The target is a YkgJ family cysteine cluster protein.

Target sequence: MGKEFYSKGLQFECTQCGHCCRHEPGYVFLSEKDVINLLSYLSISQDEFIKKYCRIVDVGFFRRVSLIEKPNNDCIFWQNGLGCSVYEARPLQCRSYPFWSAIVDSKESWQEESQSCPGMNHGKLYKEEEIQDWLKGRELDPPFDIDS

Starting minibinder sequence: QTIMERDVQKLLDKVEKAAANGASKEEFDELRDEFFKAFEKGEEMRGLGKVMPEFQKAAEILKAN

Computed backbone of the complex, before any changes:
């Protein structure tokens, strides 16, 4: 018998609605592997990628690299009517959504997030083990810390 | 108001109170641990930019103590 609230699984399917990519100021923090995947997908140099698509985010104790946002807080790769232009090479943060520790922390956190994402509670049933694998995957491929 | 927004504001309130009250080094060490846990939990979430100023304010105080 599982002890997590999601022991019986959680349903999700991405509808490419864009809510997680749009409107709220946020960040897509990149891991080293994320950068490699995007460079390959876009067929550009690292220097061009960093200059064109990234910003450094200083949190006081450390610095992260994030994708930039458009002035309206949309992700730089979000295209109205088309969705994410790099969907096949999405960073781990984006691929693992909604199975983030903050969202799967409790039934309440899941329910709050589901108000913004129409794909939650629909589609494929992700078993407890699959959810835990996504959480472990983020631990093994963390955001790049410039200062470490 | 999201869960993240409430939790970050609570953290900043604790940090500001600790500084105002001259809290011990041990208390600040605990608050630094709480800061890192809160940031790691929230760094993926939409709306983090809304609370980034609070994180940065807390870090400034925590680094000074």
């Amino acid at each position: 018998m599982g002890k997590e609230f999601y022991s019986k699984g959680l349903q999700f399917e991405c509808t490419q609605c864009g809510h997680c990519c749009r409107h709220e100021p946020g960040y897509v923090f990149l891991s080293e592997k994320d950068v490699i995947n995007l460079l390959s997908y876009l067929s550009i140099s690292q220097d061009e990628f960093i200059k064109k698509y990234c910003r450094i985010v200083d949190v006081g104790f450390f610095r992260r690299v994030s994708l930039i946002e458009k002035p309206n807080n949309d992700c730089i790769f979000w295209q109205n009517g088309l969705g994410c232009s790099v969907y096949e090479a999405r960073p781990l943060q984006c691929r693992s959504y909604p199975f983030w520790s903050a969202i799967v922390d409790s039934k309440e956190s899941w329910q709050e997030e589901s108000q913004s994402c129409p794909g939650m509670n629909h589609g494929k049933l992700y078993k407890e083990e699959e959810i835990q694998d996504w959480l472990k995957g983020r631990e093994l491929d963390p955001p790049f810390d410039i200062d470490s | 108001q999201t869960i993240m927004e409430r939790d970050v504001q609570k953290l900043l309130d604790k940090v500001e109170k600790a500084a105002a009250n001259g809290a011990s080094k041990e208390e600040f060490d605990e608050l630094r641990d709480e800061f890192f846990k809160a940031f790691e939990k929230g760094e993926e979430m939409r709306g983090l930019g809304k609370v980034m100023p609070e994180f940065q304010k807390a870090a400034e105080i925590l680094k000074a103590n």

All structures and outcomes described here are computed predictions, and none has been checked by experiment.

## Candidate 1: K50

The substitution K50->G, in the binder's third helix, ranks lower than the starting design. The lysine forms a salt bridge with target E24 and rests against target P25, whereas glycine keeps no lasting contact. Binder F39 also loses target F29, among other rearrangements. The missing charge pair is a plausible cause, though glycine may loosen the helix too.

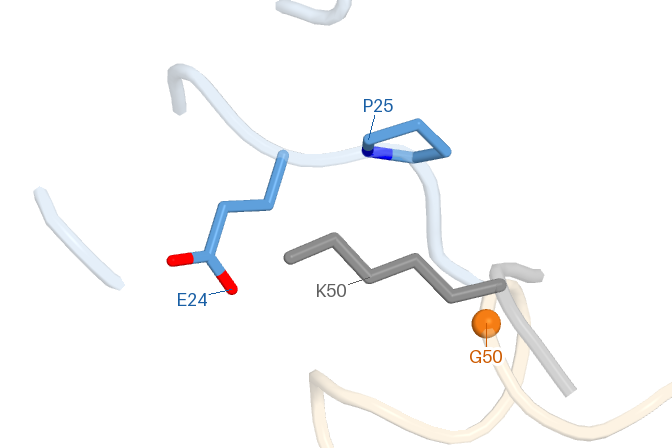
K50->G beside target E24 and P25, with the old side chain in gray, the new residue in orange and target residues in blue. Only one of the repeated predictions is pictured each time, with dashes for its possible hydrogen bonds; some don't hold up in repeat predictions, and the text doesn't count them.

## Candidate 2: G42

With G42->Y in the second helix, the design ranks higher and becomes the running best. Glycine makes no stable contact here, while the tyrosine reaches target A102. In the first helix, binder I3 also comes against target E108. The gain probably reflects this extra buried surface, perhaps helped by a steadier helix. Y42 is carried forward.

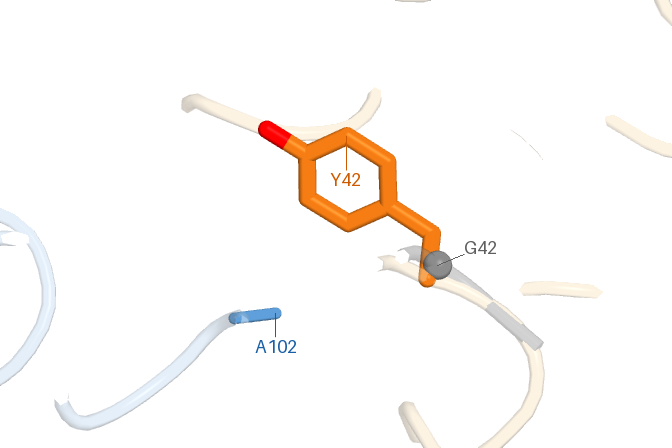
G42->Y beside target A102.

## Candidate 3: K41

Next door in the same helix, K41->L ranks about level with the running best and is not kept. The lysine lies against target A102 and pairs with target D105. Leucine gives up the salt bridge but retains A102 and adds target S101. Either the charge pair is worth little or the new contact makes up for it.

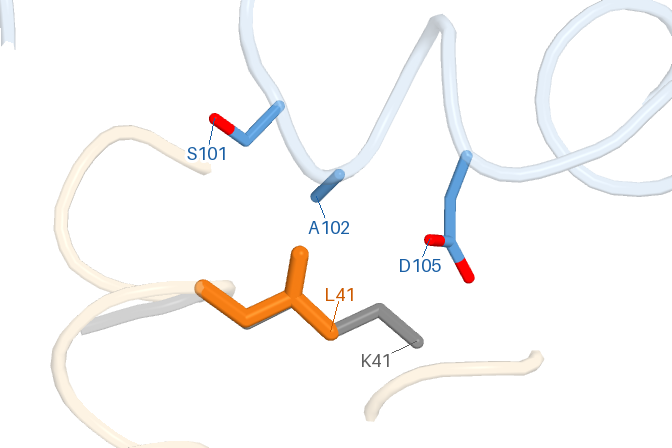
K41->L with target S101, A102 and D105.

## Candidate 4: F35

F35->L, also in the second helix, leaves the ranking essentially unchanged, and F35 stays. Both side chains meet target F61, although binder M52 loses touch with target V59 in this candidate. An aliphatic group seems to cover this side of F61 about as well as an aromatic ring.

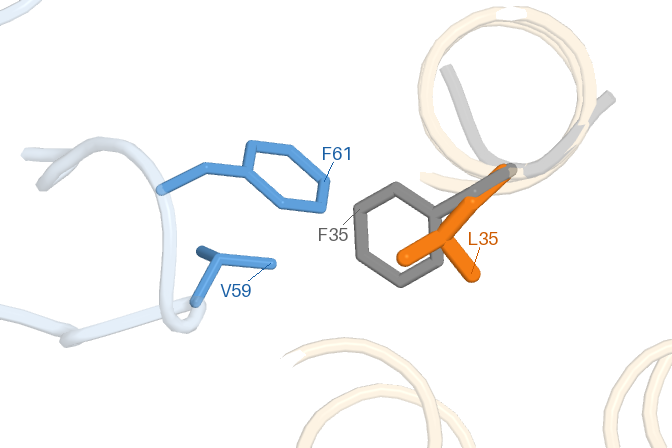
F35->L with target V59 and F61.

## Candidate 5: I3, R46 and G47

This candidate combines I3->Y in the first helix with R46->H and G47->V in the loop between the second and third helices, and it ranks lower. I3 sits along target E108, S109 and E112, whereas tyrosine only grazes E112. Histidine trades the arginine's salt bridge to target E69 and hydrogen bonds to the target backbone for contact with target Y97 and W100 and a hydrogen bond to target E113. Valine touches target E24 but loses the glycine's backbone hydrogen bond with target P25. Any of these changes could be responsible, and none is kept.

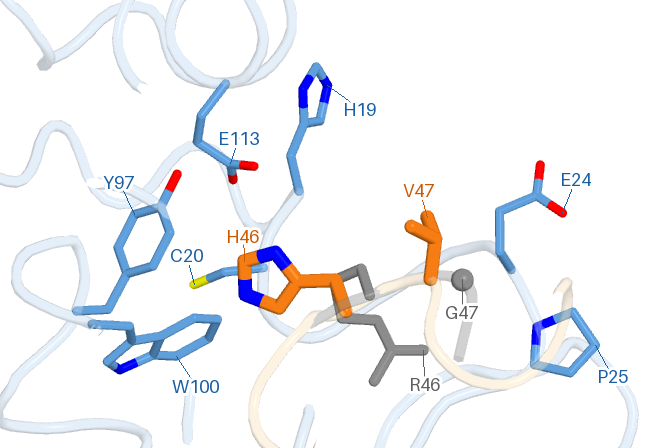
R46->H and G47->V among target H19, C20, E24, P25, Y97, W100 and E113.

## Candidate 6: A59

A59->W, in the third helix, ranks about the same as the running best, so alanine remains. Tryptophan contacts target F61, as alanine already does. Meanwhile binder F39 gains target F61 but loses target F29, and binder F36 loses target F62. The added bulk appears to redistribute the hydrophobic packing without improving it.

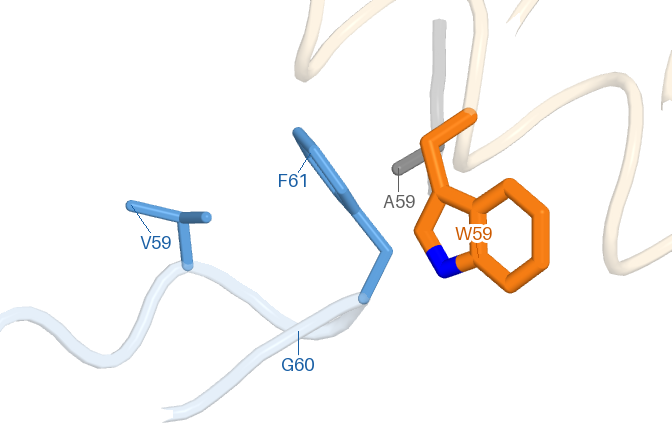
A59->W beside target V59, G60 and F61.

## Candidate 7: R6

Reversing a charge in the first helix with R6->E makes no real difference to the ranking and is not adopted. The arginine only brushes target E108, and glutamate has no persistent partner. This position is probably too peripheral for its charge to matter.

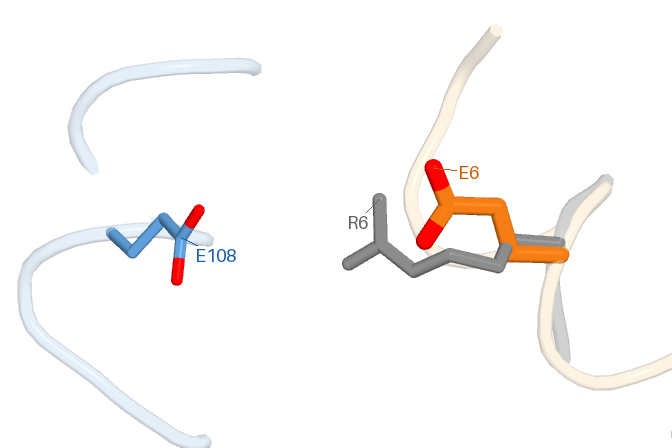
R6->E near target E108.

## Candidate 8: K41

The second-helix substitution K41->S ranks on a par with the running best, which keeps its lysine. Serine loses the salt bridge to target D105 and only skims target S101 and A102. Since it offers little in exchange, this result and the leucine one together suggest that the bridge is dispensable, as charge pairs exposed to water often are.

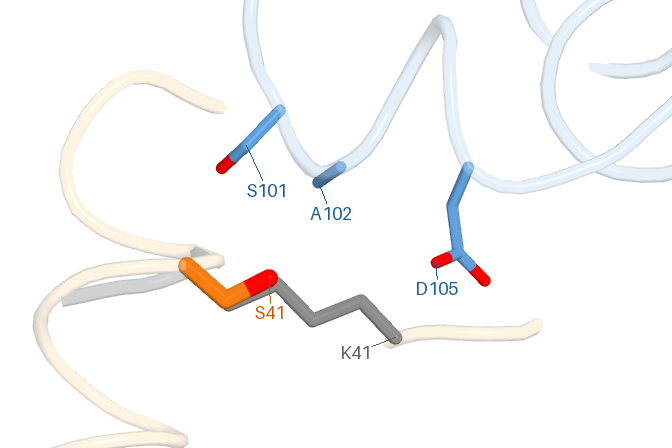
K41->S with target S101, A102 and D105.

## Candidate 9: F39

With F39->R in the second helix, the design ranks far lower. The phenylalanine nestles among target F29, V59 and F62. Arginine still reaches V59 and hydrogen bonds to its backbone, but abandons both rings. Binder L48 also loses target F29, and binder K63 loses its hydrogen bond to target G60. The likely reading is that this greasy patch needs a nonpolar partner, and a new hydrogen bond cannot repay the cost of putting a charge there.

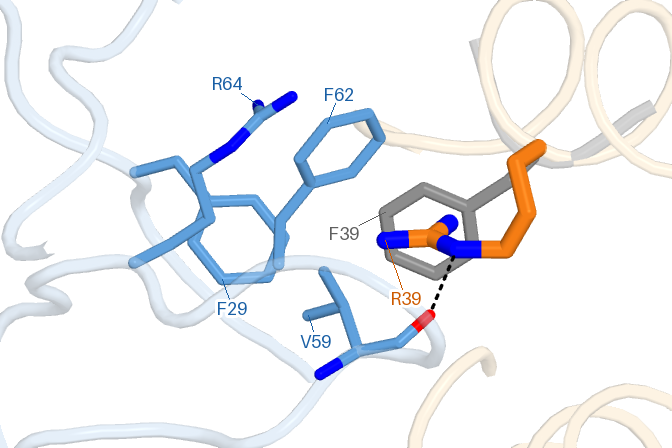
F39->R among target F29, V59, F62 and R64.

## Candidate 10: E43

E43->G, at the end of the second helix, ranks neither higher nor lower to any real degree and is not kept. Glutamate leans on target F29 and forms a salt bridge with target R64, while glycine makes only glancing contact with target Y27 and F29. As at binder position 41, an attractive-looking charge pair seems to contribute little.

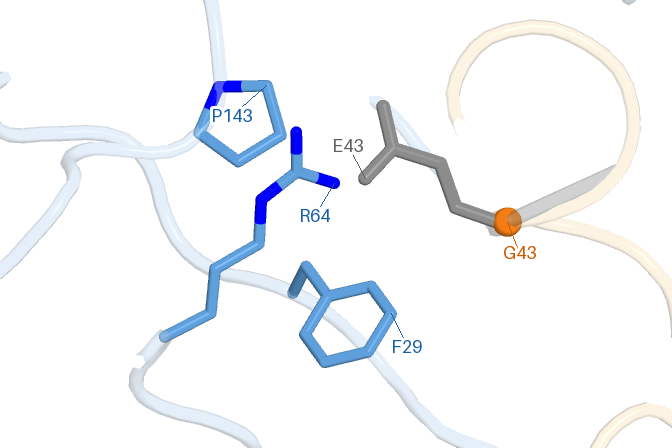
E43->G with target F29, R64 and P143.

## Candidate 11: M45

In the loop, M45->V ranks lower than the running best. Methionine stretches across target W100, A102 and I103, but the shorter, branched valine scarcely reaches W100 and A102 and misses I103. Hydrophobicity alone is apparently not enough here, and the side chain also needs length.

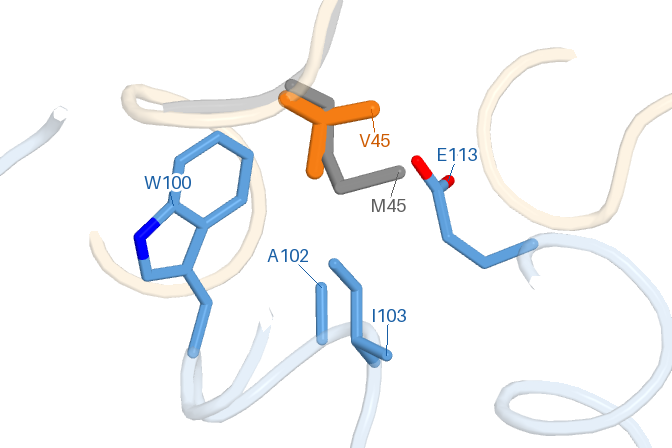
M45->V with target W100, A102, I103 and E113.

## Candidate 12: R46

The loop substitution R46->W ranks roughly even with the running best and is not carried forward. Arginine contacts target C20, E24 and G26 and pairs with target E69. Tryptophan instead lies on target Y27, F29 and V59, with a backbone hydrogen bond to Y27. The whole binder shifts, gaining backbone hydrogen bonds through K41 and G47 while losing the one from E44 to target Q93. Gains and losses appear to balance in the altered pose.

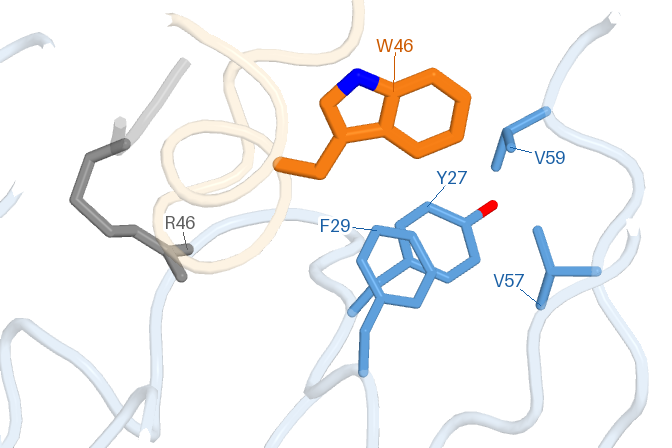
R46->W with target Y27, F29, V57 and V59, the old binder superposed on the new pose.

## Candidate 13: F36, M45 and G49

Together, F36->L in the second helix, M45->F in the loop and G49->A in the third helix rank far lower. Leucine keeps target F62 but loses target F61, and phenylalanine keeps target W100 and I103 but loses target A102. Alanine touches target P25 and Y27 without the glycine's backbone hydrogen bond to P25, and binder R46 lets go of target E24. The added methyl may disturb a close backbone fit, but its effect cannot be separated from those of the other substitutions.

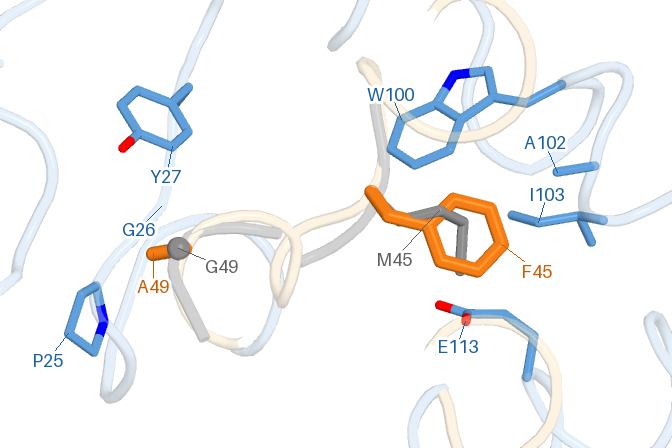
M45->F and G49->A among target P25, G26, Y27, W100, A102, I103 and E113.

## Candidate 14: G47

The ranking holds about steady with G47->S in the loop, and glycine stays. A hydrogen bond to target E24 replaces the backbone bond with target P25. Binder R46 loses its own bond to the E24 backbone and its salt bridge to target E69. The loop seems able to accommodate a small polar residue by exchanging partners.

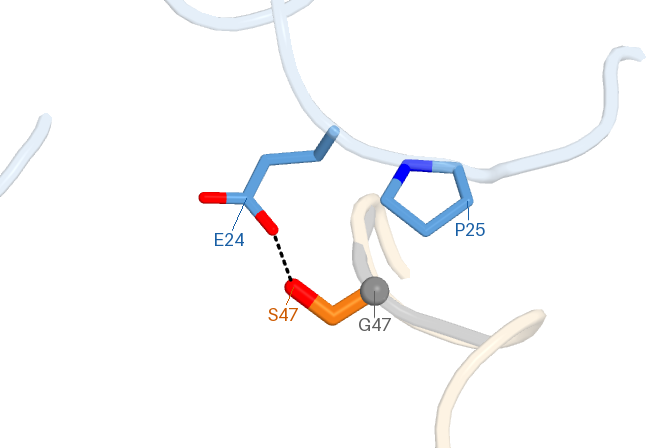
G47->S beside target E24 and P25.

## Candidate 15: R32, R46 and E54

This candidate combines R32->K in the second helix, R46->H in the loop and E54->Y in the third helix, and it ranks higher. All three pass into the new running best. Lysine has less contact with target F61 than arginine does, and position 54 has no lasting target contact before or after. Histidine gives up the salt bridge to target E69 but settles among target C20, E24, Y97 and W100, hydrogen bonding to the C20 backbone and to target E113. That fit makes H46 the tempting explanation. It is never tested alone, however, and it also appears in the lower-ranking candidate 5, so the credit belongs to the combination.

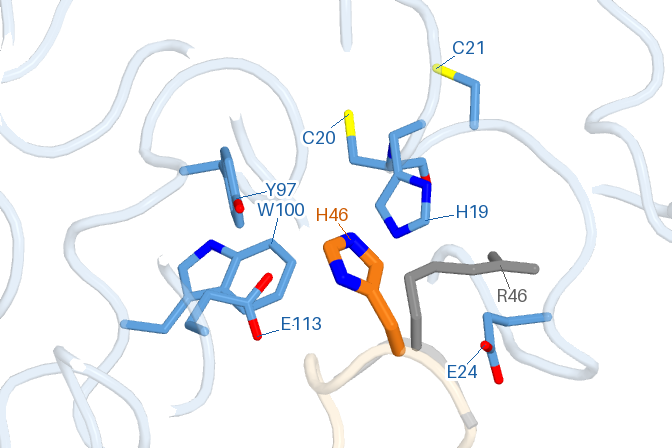
R46->H among target H19, C20, C21, E24, Y97, W100 and E113.

## Candidate 16: M45, H46 and L48

M45->F and H46->R in the loop, with L48->A in the third helix, rank lower than the new running best. Phenylalanine touches the same target residues as methionine. Arginine recovers the bridge to target E69 but forfeits target Y97, W100 and E113. Alanine keeps target Y27 and gains a backbone hydrogen bond with target P25, yet no longer reaches target F29. Poorer coverage of the target's aromatic rings may explain the drop, although no single substitution can be blamed.

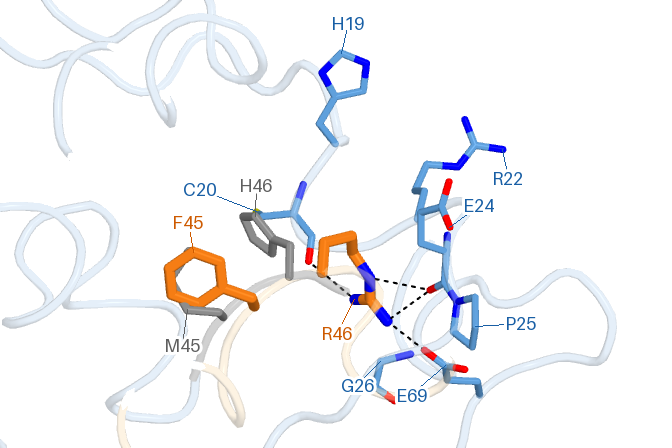
H46->R and M45->F with target H19, C20, R22, E24, P25, G26 and E69.

## The final design

The best design overall is candidate 15, which carries R32->K, G42->Y, R46->H and E54->Y. It ranks far higher than the start, and its interface is predicted with confidence.

Final sequence: QTIMERDVQKLLDKVEKAAANGASKEEFDELKDEFFKAFEKYEEMHGLGKVMPYFQKAAEILKAN

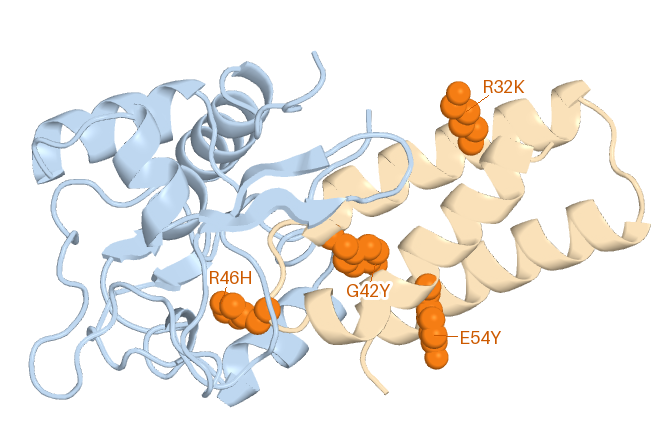
The final complex, with the target in pale blue, the binder in pale orange and side chains that differ from the start as orange spheres.

## What this target wants from a binder

The predictions favor nonpolar cover for two target patches. On the one formed by Y27, F29, V59, F61 and F62, the clearest preference is for a large hydrophobic residue at binder position 39, where phenylalanine far outranks arginine. Binder F36 and L48 also cover this patch, though they are only changed in combinations, and position 35 accepts leucine or phenylalanine. The other patch, target W100, A102 and I103, favors a long nonpolar side chain such as binder M45, with tyrosine rather than glycine at position 42 alongside it.

Near target E24 and P25, the predictions favor keeping binder K50 and small residues that allow a close backbone approach: glycine or serine at 47 and, less certainly, glycine at 49. Histidine at 46 offers both a ring and hydrogen bonds to target C20, Y97, W100 and E113, but its individual benefit is unproven.

The changes to avoid are a charge at binder position 39, a short branched residue at 45 and glycine at 50. Extra bulk at 59 brings no predicted gain, while the charge at 6 and the salt bridges from 41 and 43 can each be changed at little predicted cost.